The chemical problem at this site is a surface that is mostly small and greasy but edged with charge. A binder has to cover shallow alanine, glycine and proline surface closely enough to exclude water, while finding partners for two acidic side chains and a basic one that would be costly to bury alone. The target is a response regulatory domain-containing protein from Gemmatimonadota, and the binder is a nanobody. All structures and binding outcomes on this page are computed predictions; nothing here has been measured in a laboratory.

Target sequence: MPTPDDDATRLAVLIISHDPLASALLGAAVEIAGHAPHFPQDGERVRVSLLRVRPRLVLVDCEHDEACSESFVGPSLMTGARILLFRSSRSRVPVKDFVSRLGLRTVELPSDSAFLMQQIRDSLAH
Starting nanobody, numbered sequentially along the chain: EVQLVESGGGVVQPGGSLRLSCVASRIPFGILYMAWYRQTPGNQRDWLATIGLLGTITYADSVKGRFTVSRDNAKNTVYLQMNSLRPEDTALYYCRDQILKYWGQGTLVTVSS

On the target, the helical part of the site offers Pro20, Leu21, Ser23, Ala24, Gly27, Ala28, Glu31 and Ile32. Strand residues Ala36, Pro37 and His38 lie alongside, and loops add Arg10, His35, Phe39, Pro40, Gln41 and Asp42. In the starting model, binder Tyr33 (CDR1) packs against Gly27, Glu31, Pro37 and Phe39, and its side chain hydrogen-bonds to Glu31 and to the backbone of Gly27 and Ala28. CDR2 residues Leu53, Leu54 and Thr56 gather around Glu31, and CDR3 residues Ile99, Leu100 and Lys101 cover Pro20, Ser23, Phe39 and Asp42. This design is the first current lead.

Ile99 to Val with Leu100 to Phe, both in CDR3 — predicted effect: favorable for binding. Val99 keeps the old contacts with target Pro20, Ser23 and Phe39, and Phe100 still packs on Pro20. Binder Tyr33 also picks up Ala24. A likely reason is that the larger, aromatic Phe100 covers greasy surface better, though the pair is not separated here. Both mutations carry forward.

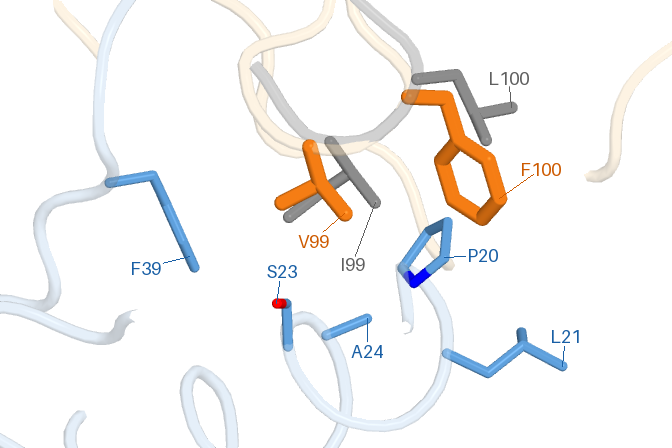
Ile99 to Val and Leu100 to Phe near target Pro20, Leu21, Ser23, Ala24 and Phe39, with the old side chains gray, the new ones orange and the target's residues blue. Here and below, any dashes link polar atoms that lie close in one sampled model; a bond that most other predictions lack is treated as absent in the text.

If the binder is given Tyr33 to Trp (CDR1) and Thr58 to Asn (CDR2), it will likely bind the target much worse. Tyr33 sits at the center of the interface, while Thr58 only grazes target Ala36 and His38. The mutant has no reliably placed interface, so its new contacts can't be read. Trp is bulkier than Tyr and lacks its hydroxyl, which may matter at so crowded a spot. The lead is unchanged.

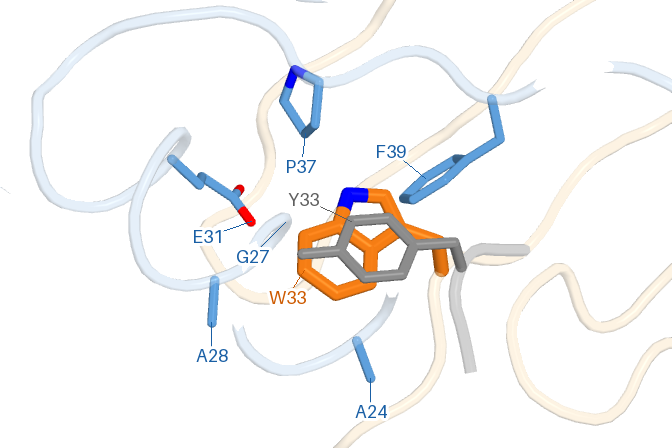
Tyr33 to Trp, drawn with target Ala24, Gly27, Ala28, Glu31, Pro37 and Phe39.

Introduced into this binder, Tyr33 to Val together with Arg96 to Lys (CDR3) is a large predicted setback for binding. Before the change, Arg96 forms a salt bridge with target Asp42, and Lys would keep the positive charge. Val33, however, has neither an aromatic ring nor a polar group to replace what Tyr33 does. That is the more obvious loss, but the model gives no dependable pose to confirm it. The lead stays.

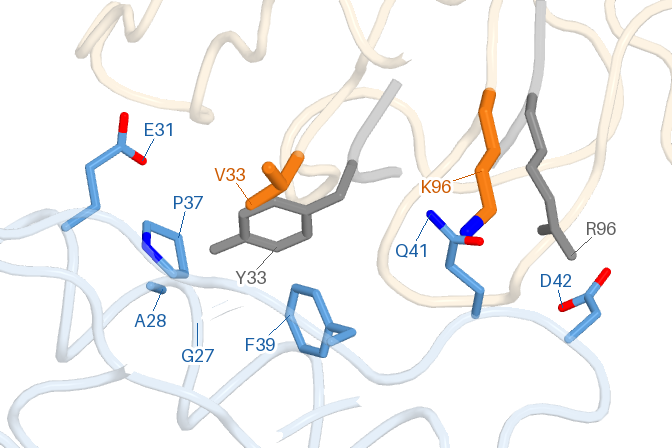
Tyr33 to Val and Arg96 to Lys, with target Gly27, Ala28, Glu31, Pro37, Phe39, Gln41 and Asp42.

It is binding to the target that is assessed for the mutant with Leu54 to Phe and Thr58 to Asn, both in CDR2; it is predicted to bind far less strongly than the current lead. Leu54 packs on target Glu31 and Ile32, and its backbone hydrogen-bonds to Glu31. The model loses confidence in the whole arrangement, and the contacts do not show which mutation is responsible. Neither is kept.

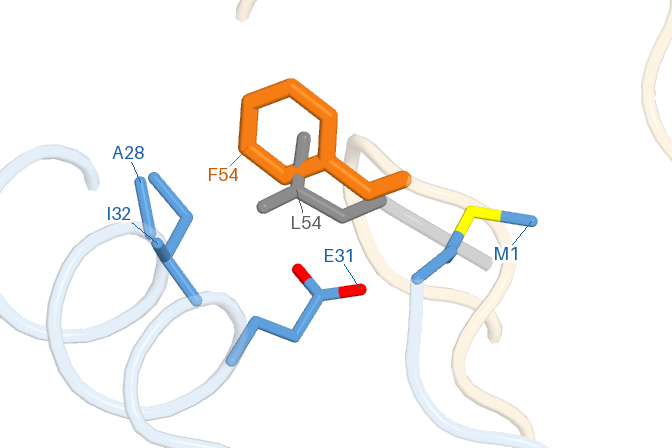
Leu54 to Phe, with target Met1, Ala28, Glu31 and Ile32.

Computed Leu53 to Ile (CDR2) plus Arg96 to Gln (CDR3) vs. the current lead; outcome positive for binding. Ile53 keeps its backbone hydrogen bond to target Glu31 and packs on Ala28 instead of Ala24. Gln96 gives up the salt bridge and only brushes Asp42, and Val99 loses Ser23 and Phe39. On contacts alone this looks no better, so the gain is unexplained. It does suggest that the salt bridge is dispensable. Both mutations join the lead.

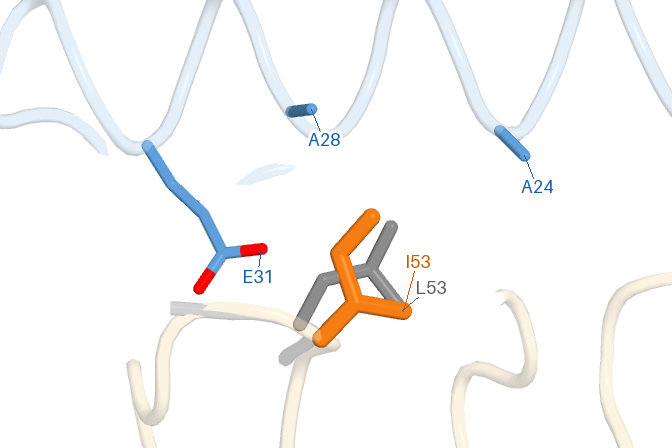
Leu53 to Ile, with target Ala24, Ala28 and Glu31.

Here Gln98 to Glu, in CDR3, is examined on its own. Predicted binding to the target is strongly enhanced by it. Glu98 makes only glancing contact with target Phe39 and Pro40, much as Gln98 does with Phe39, but Val99 regains its packing on Ser23 and Phe39. The two side chains are nearly the same size, so the added negative charge probably matters, although no direct partner for it appears. Glu98 is carried forward.

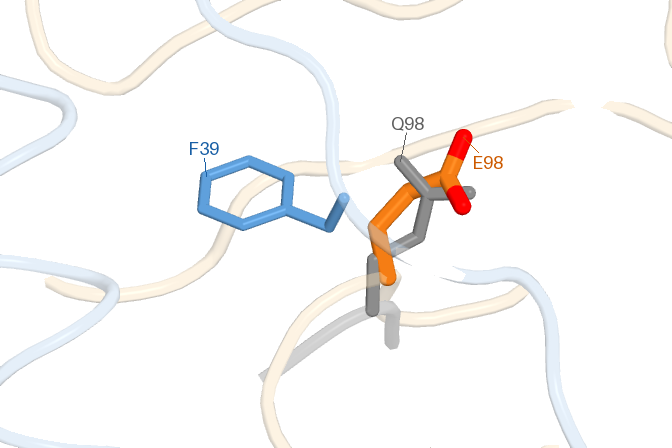
Gln98 to Glu beside target Phe39.

Gly52 to Asn with Tyr59 to Arg, both in CDR2 — predicted effect: strongly unfavorable for binding. Gly52 lightly touches target Glu31, and Tyr59 has no steady contact with the target at all. No trustworthy interface remains in the mutant. Asn puts a side chain where Gly has none, so crowding is plausible, but Arg59 cannot be excluded as the cause. The lead stands.

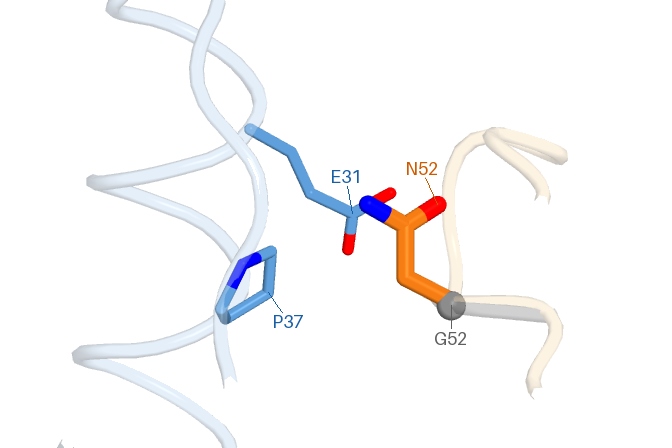
Gly52 to Asn, laid onto the earlier design's pose, with target Glu31 and Pro37.

If the binder is given Gly52 to Phe and Leu54 to Phe, it will likely bind the target much worse. Leu54 now packs on target Ala28, Glu31 and Ile32, with Gly52 close to Glu31. The predicted docking falls apart with two aromatic rings in this short stretch of CDR2. Bulk at the glycine is a reasonable suspect, but this mutant alone does not separate the two. Neither mutation is adopted.

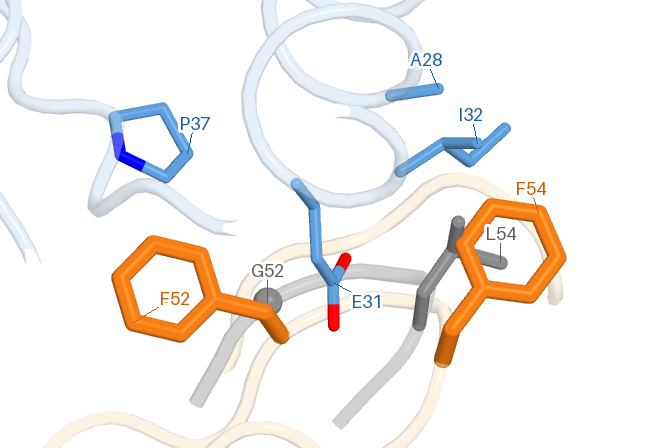
Leu54 to Phe and Gly52 to Phe, with target Ala28, Glu31, Ile32 and Pro37.

Introduced into this binder, Ile57 to Thr (CDR2) with Lys101 to Glu (CDR3) is a large predicted setback for binding. Ile57 hydrogen-bonds through its backbone to target Arg10. Lys101 packs on Asp42, and its side chain hydrogen-bonds to the backbone of Pro40. Glu101 would place a negative charge near the negative Asp42, a likely source of repulsion. The mutant's pose is too uncertain to check this, and the lead is kept.

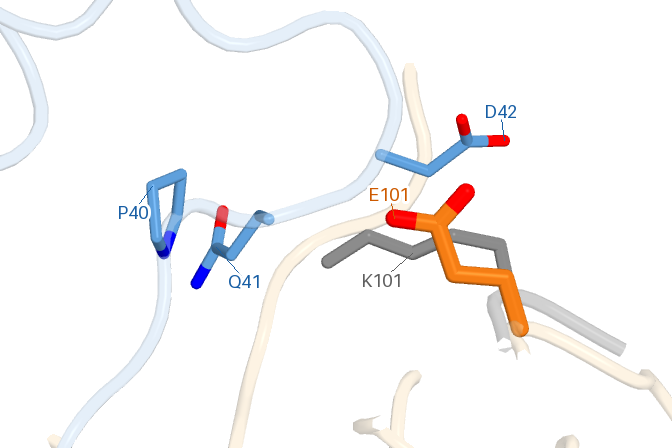
Lys101 to Glu, with target Pro40, Gln41 and Asp42.

It is binding to the target that is assessed for the mutant with Tyr59 to His and Val99 to Ile; it is predicted to bind about as strongly as the current lead. His59, like Tyr59, finds no steady partner on the target. Ile99 keeps Pro20, Ser23 and Phe39 and adds Ala24. Val and Ile are both compact and greasy, which fits the small difference. The lead is not replaced.

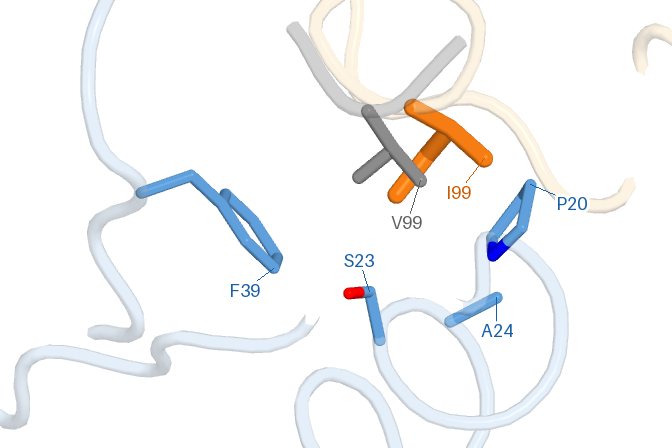
Val99 to Ile, with target Pro20, Ser23, Ala24 and Phe39.

Computed Ile57 to Leu plus Phe100 to Leu vs. the current lead; outcome strongly negative for binding. Leu57 retains the backbone hydrogen bond to target Arg10. Leu100 still packs on Pro20 but loses Leu21, which Phe100 reaches in the lead. The smaller, non-aromatic side chain probably covers less of this greasy patch, though Leu57 may contribute to the loss. The lead remains.

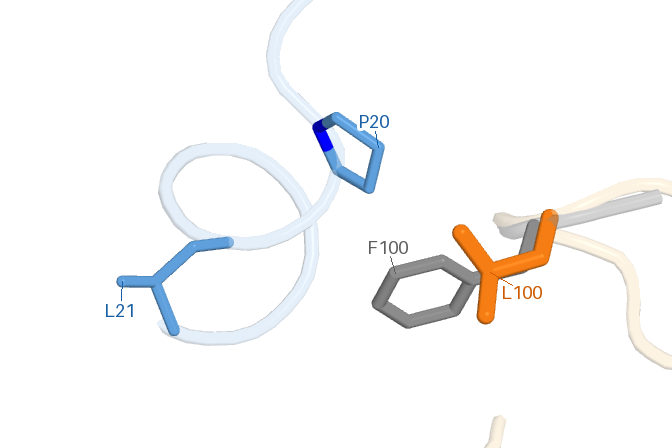
Phe100 to Leu, with target Pro20 and Leu21.

Here Leu54 to Trp and Phe100 to Gly are examined together. Predicted binding to the target is greatly diminished by them. Trp54 reproduces every listed contact of Leu54, with target Ala28, Glu31 and Ile32. Gly100, having no side chain, just skims Pro20 and leaves Leu21. Binder Phe29 and Leu32 pick up Leu21 and Ala24, evidently without compensating. The missing ring at 100 is the clearest loss, and the lead is unchanged.

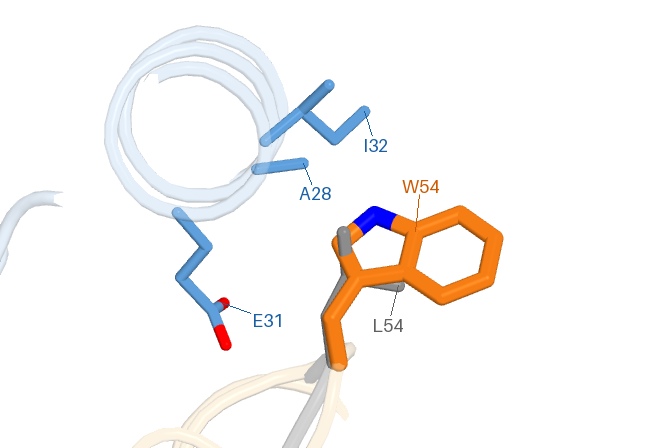
Leu54 to Trp, with target Ala28, Glu31 and Ile32.

Tyr33 to Ser with Thr58 to Glu — predicted effect: strongly unfavorable for binding. Ser33 keeps a hydroxyl but is far too small to cover what Tyr33 covers on target Ala24, Pro37 and Phe39. Thr58 only skirts Arg10, Ala36 and His38, so less is obviously at stake there. The model cannot place the mutant with confidence, and the lead holds.

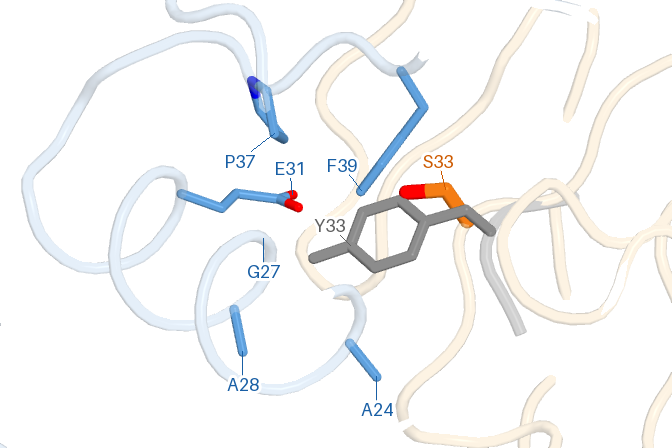
Tyr33 to Ser, with target Ala24, Gly27, Ala28, Glu31, Pro37 and Phe39.

If the binder is given Val99 to Thr and Phe100 to Asp, it will likely bind the target much worse. Thr99 keeps all of Val99's contacts and adds target Ala24. Asp100 still meets Pro20 but loses Leu21, and Thr56 drops its packing on Ala36. A charged side chain is a poor match for greasy surface, a plausible reason for the fall. Neither mutation is taken up.

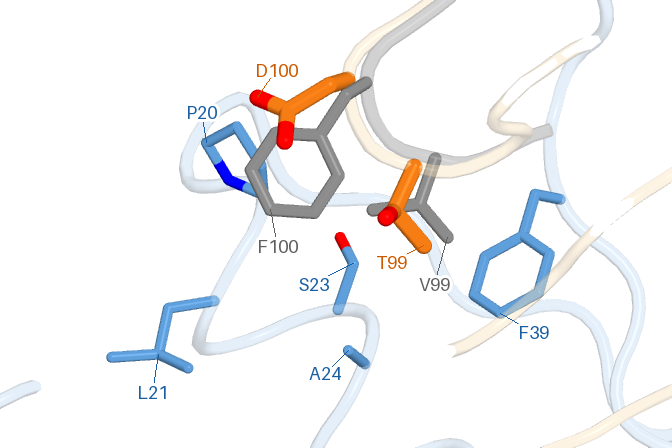
Val99 to Thr and Phe100 to Asp, with target Pro20, Leu21, Ser23, Ala24 and Phe39.

Introduced into this binder, Tyr33 to Met with Leu54 to Phe is a large predicted setback for binding. Met33 is greasy and fairly long, but it has no hydroxyl to stand in for Tyr33's hydrogen bonds to target Glu31 and the backbone of Gly27 and Ala28. That loss may weigh heavily, although the predicted pose is again unreliable. The lead stays in place.

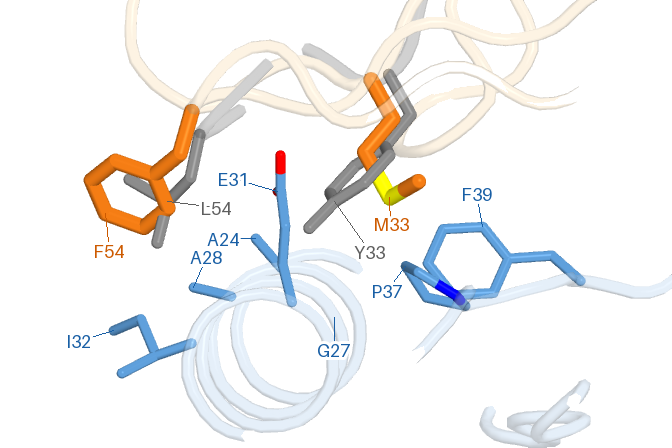
Tyr33 to Met and Leu54 to Phe, with target Ala24, Gly27, Ala28, Glu31, Ile32, Pro37 and Phe39.

It is binding to the target that is assessed for the mutant with Ile53 to Thr and Ile57 to Val; it is predicted to bind far less strongly than the current lead. Thr53 gains an extra hydrogen bond to target Glu31 but loses Ile53's packing on Ala24. Val57 loses the backbone hydrogen bond to Arg10, and Gly55 loses its own to Glu31. The added polar contact evidently does not make up for the rest. The lead is retained.

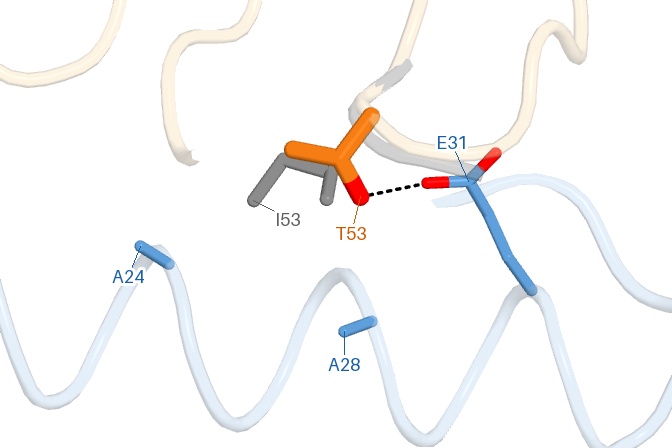
Ile53 to Thr, with target Ala24, Ala28 and Glu31.

Computed Tyr33 to Gln plus Leu54 to Val vs. the current lead; outcome strongly negative for binding. Gln33 hydrogen-bonds to the backbone of target Pro37 and packs on Phe39, but gives up Ala24, Gly27, Ala28 and Glu31. Val54 keeps Glu31 and loses Ala28 and Ile32. Both replacements cover less, which probably explains much of the drop. The lead is kept.

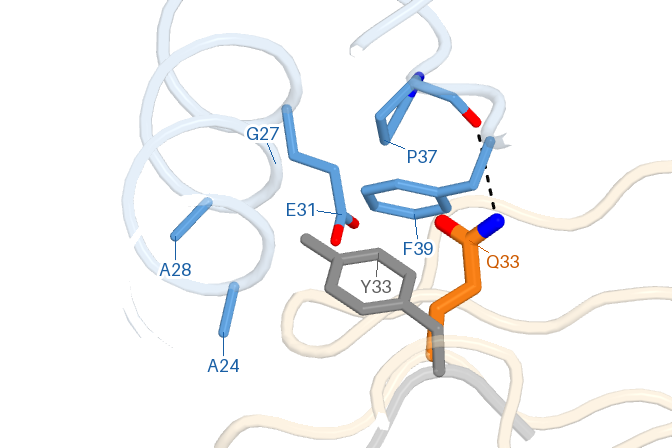
Tyr33 to Gln, with target Ala24, Gly27, Ala28, Glu31, Pro37 and Phe39.

Here Leu54 to Phe is examined alone. Predicted binding to the target is essentially unaffected by it. Phe54 keeps the packing on target Ala28, Glu31 and Ile32 and the backbone hydrogen bond to Glu31. The site seems to tolerate a larger greasy side chain here. This shifts suspicion in the earlier pairs with Phe54 toward their partners: Phe52, Met33 and, less certainly because the lead was older, Asn58. Leu54 stays.

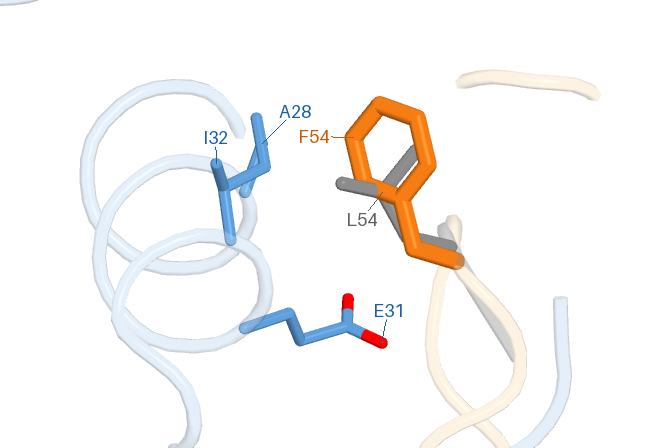
Leu54 to Phe, with target Ala28, Glu31 and Ile32.

The overall best is therefore the lead carrying Leu53 to Ile, Arg96 to Gln, Gln98 to Glu, Ile99 to Val and Leu100 to Phe, predicted to bind far better than the starting nanobody.

Final nanobody: EVQLVESGGGVVQPGGSLRLSCVASRIPFGILYMAWYRQTPGNQRDWLATIGILGTITYADSVKGRFTVSRDNAKNTVYLQMNSLRPEDTALYYCQDEVFKYWGQGTLVTVSS

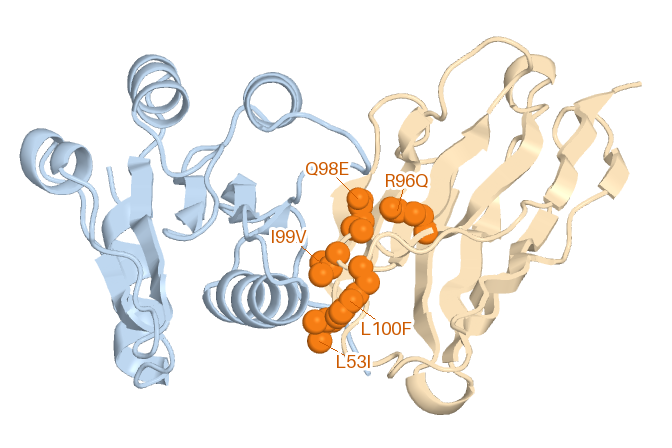
The whole final complex, with the target pale blue, the binder pale orange and the side chains that differ from the start shown as orange spheres.

What the predictions favor is a binder that meets this target with a well-fitted greasy surface and a few well-placed polar groups. Position 33 wants Tyr, which combines an aromatic ring with hydrogen bonding to Glu31 and the backbone of Gly27 and Ala28. Trp, Val, Ser, Met and Gln all accompany large predicted losses, always with a second mutation, though the Met case is clearer because its partner is neutral alone. Position 100 favors Phe against Pro20 and Leu21; Leu, Gly and Asp all appear in much weaker mutants, again in pairs. Position 99 accepts compact greasy Val or Ile.

In CDR2, position 53 suits Ile, and position 54 takes Leu or Phe equally well. Gly52 is best left without a side chain, and Ile57 best left alone, since every mutant that changes either one fares far worse, if never in isolation. At the CDR3 edge, Glu98 is the best-supported single gain, even though its contacts don't explain it. Lys101 suits acidic Asp42, and a negative charge there is best avoided. The salt bridge from Arg96 looks expendable. More contacts or an extra hydrogen bond do not by themselves predict a better binder here.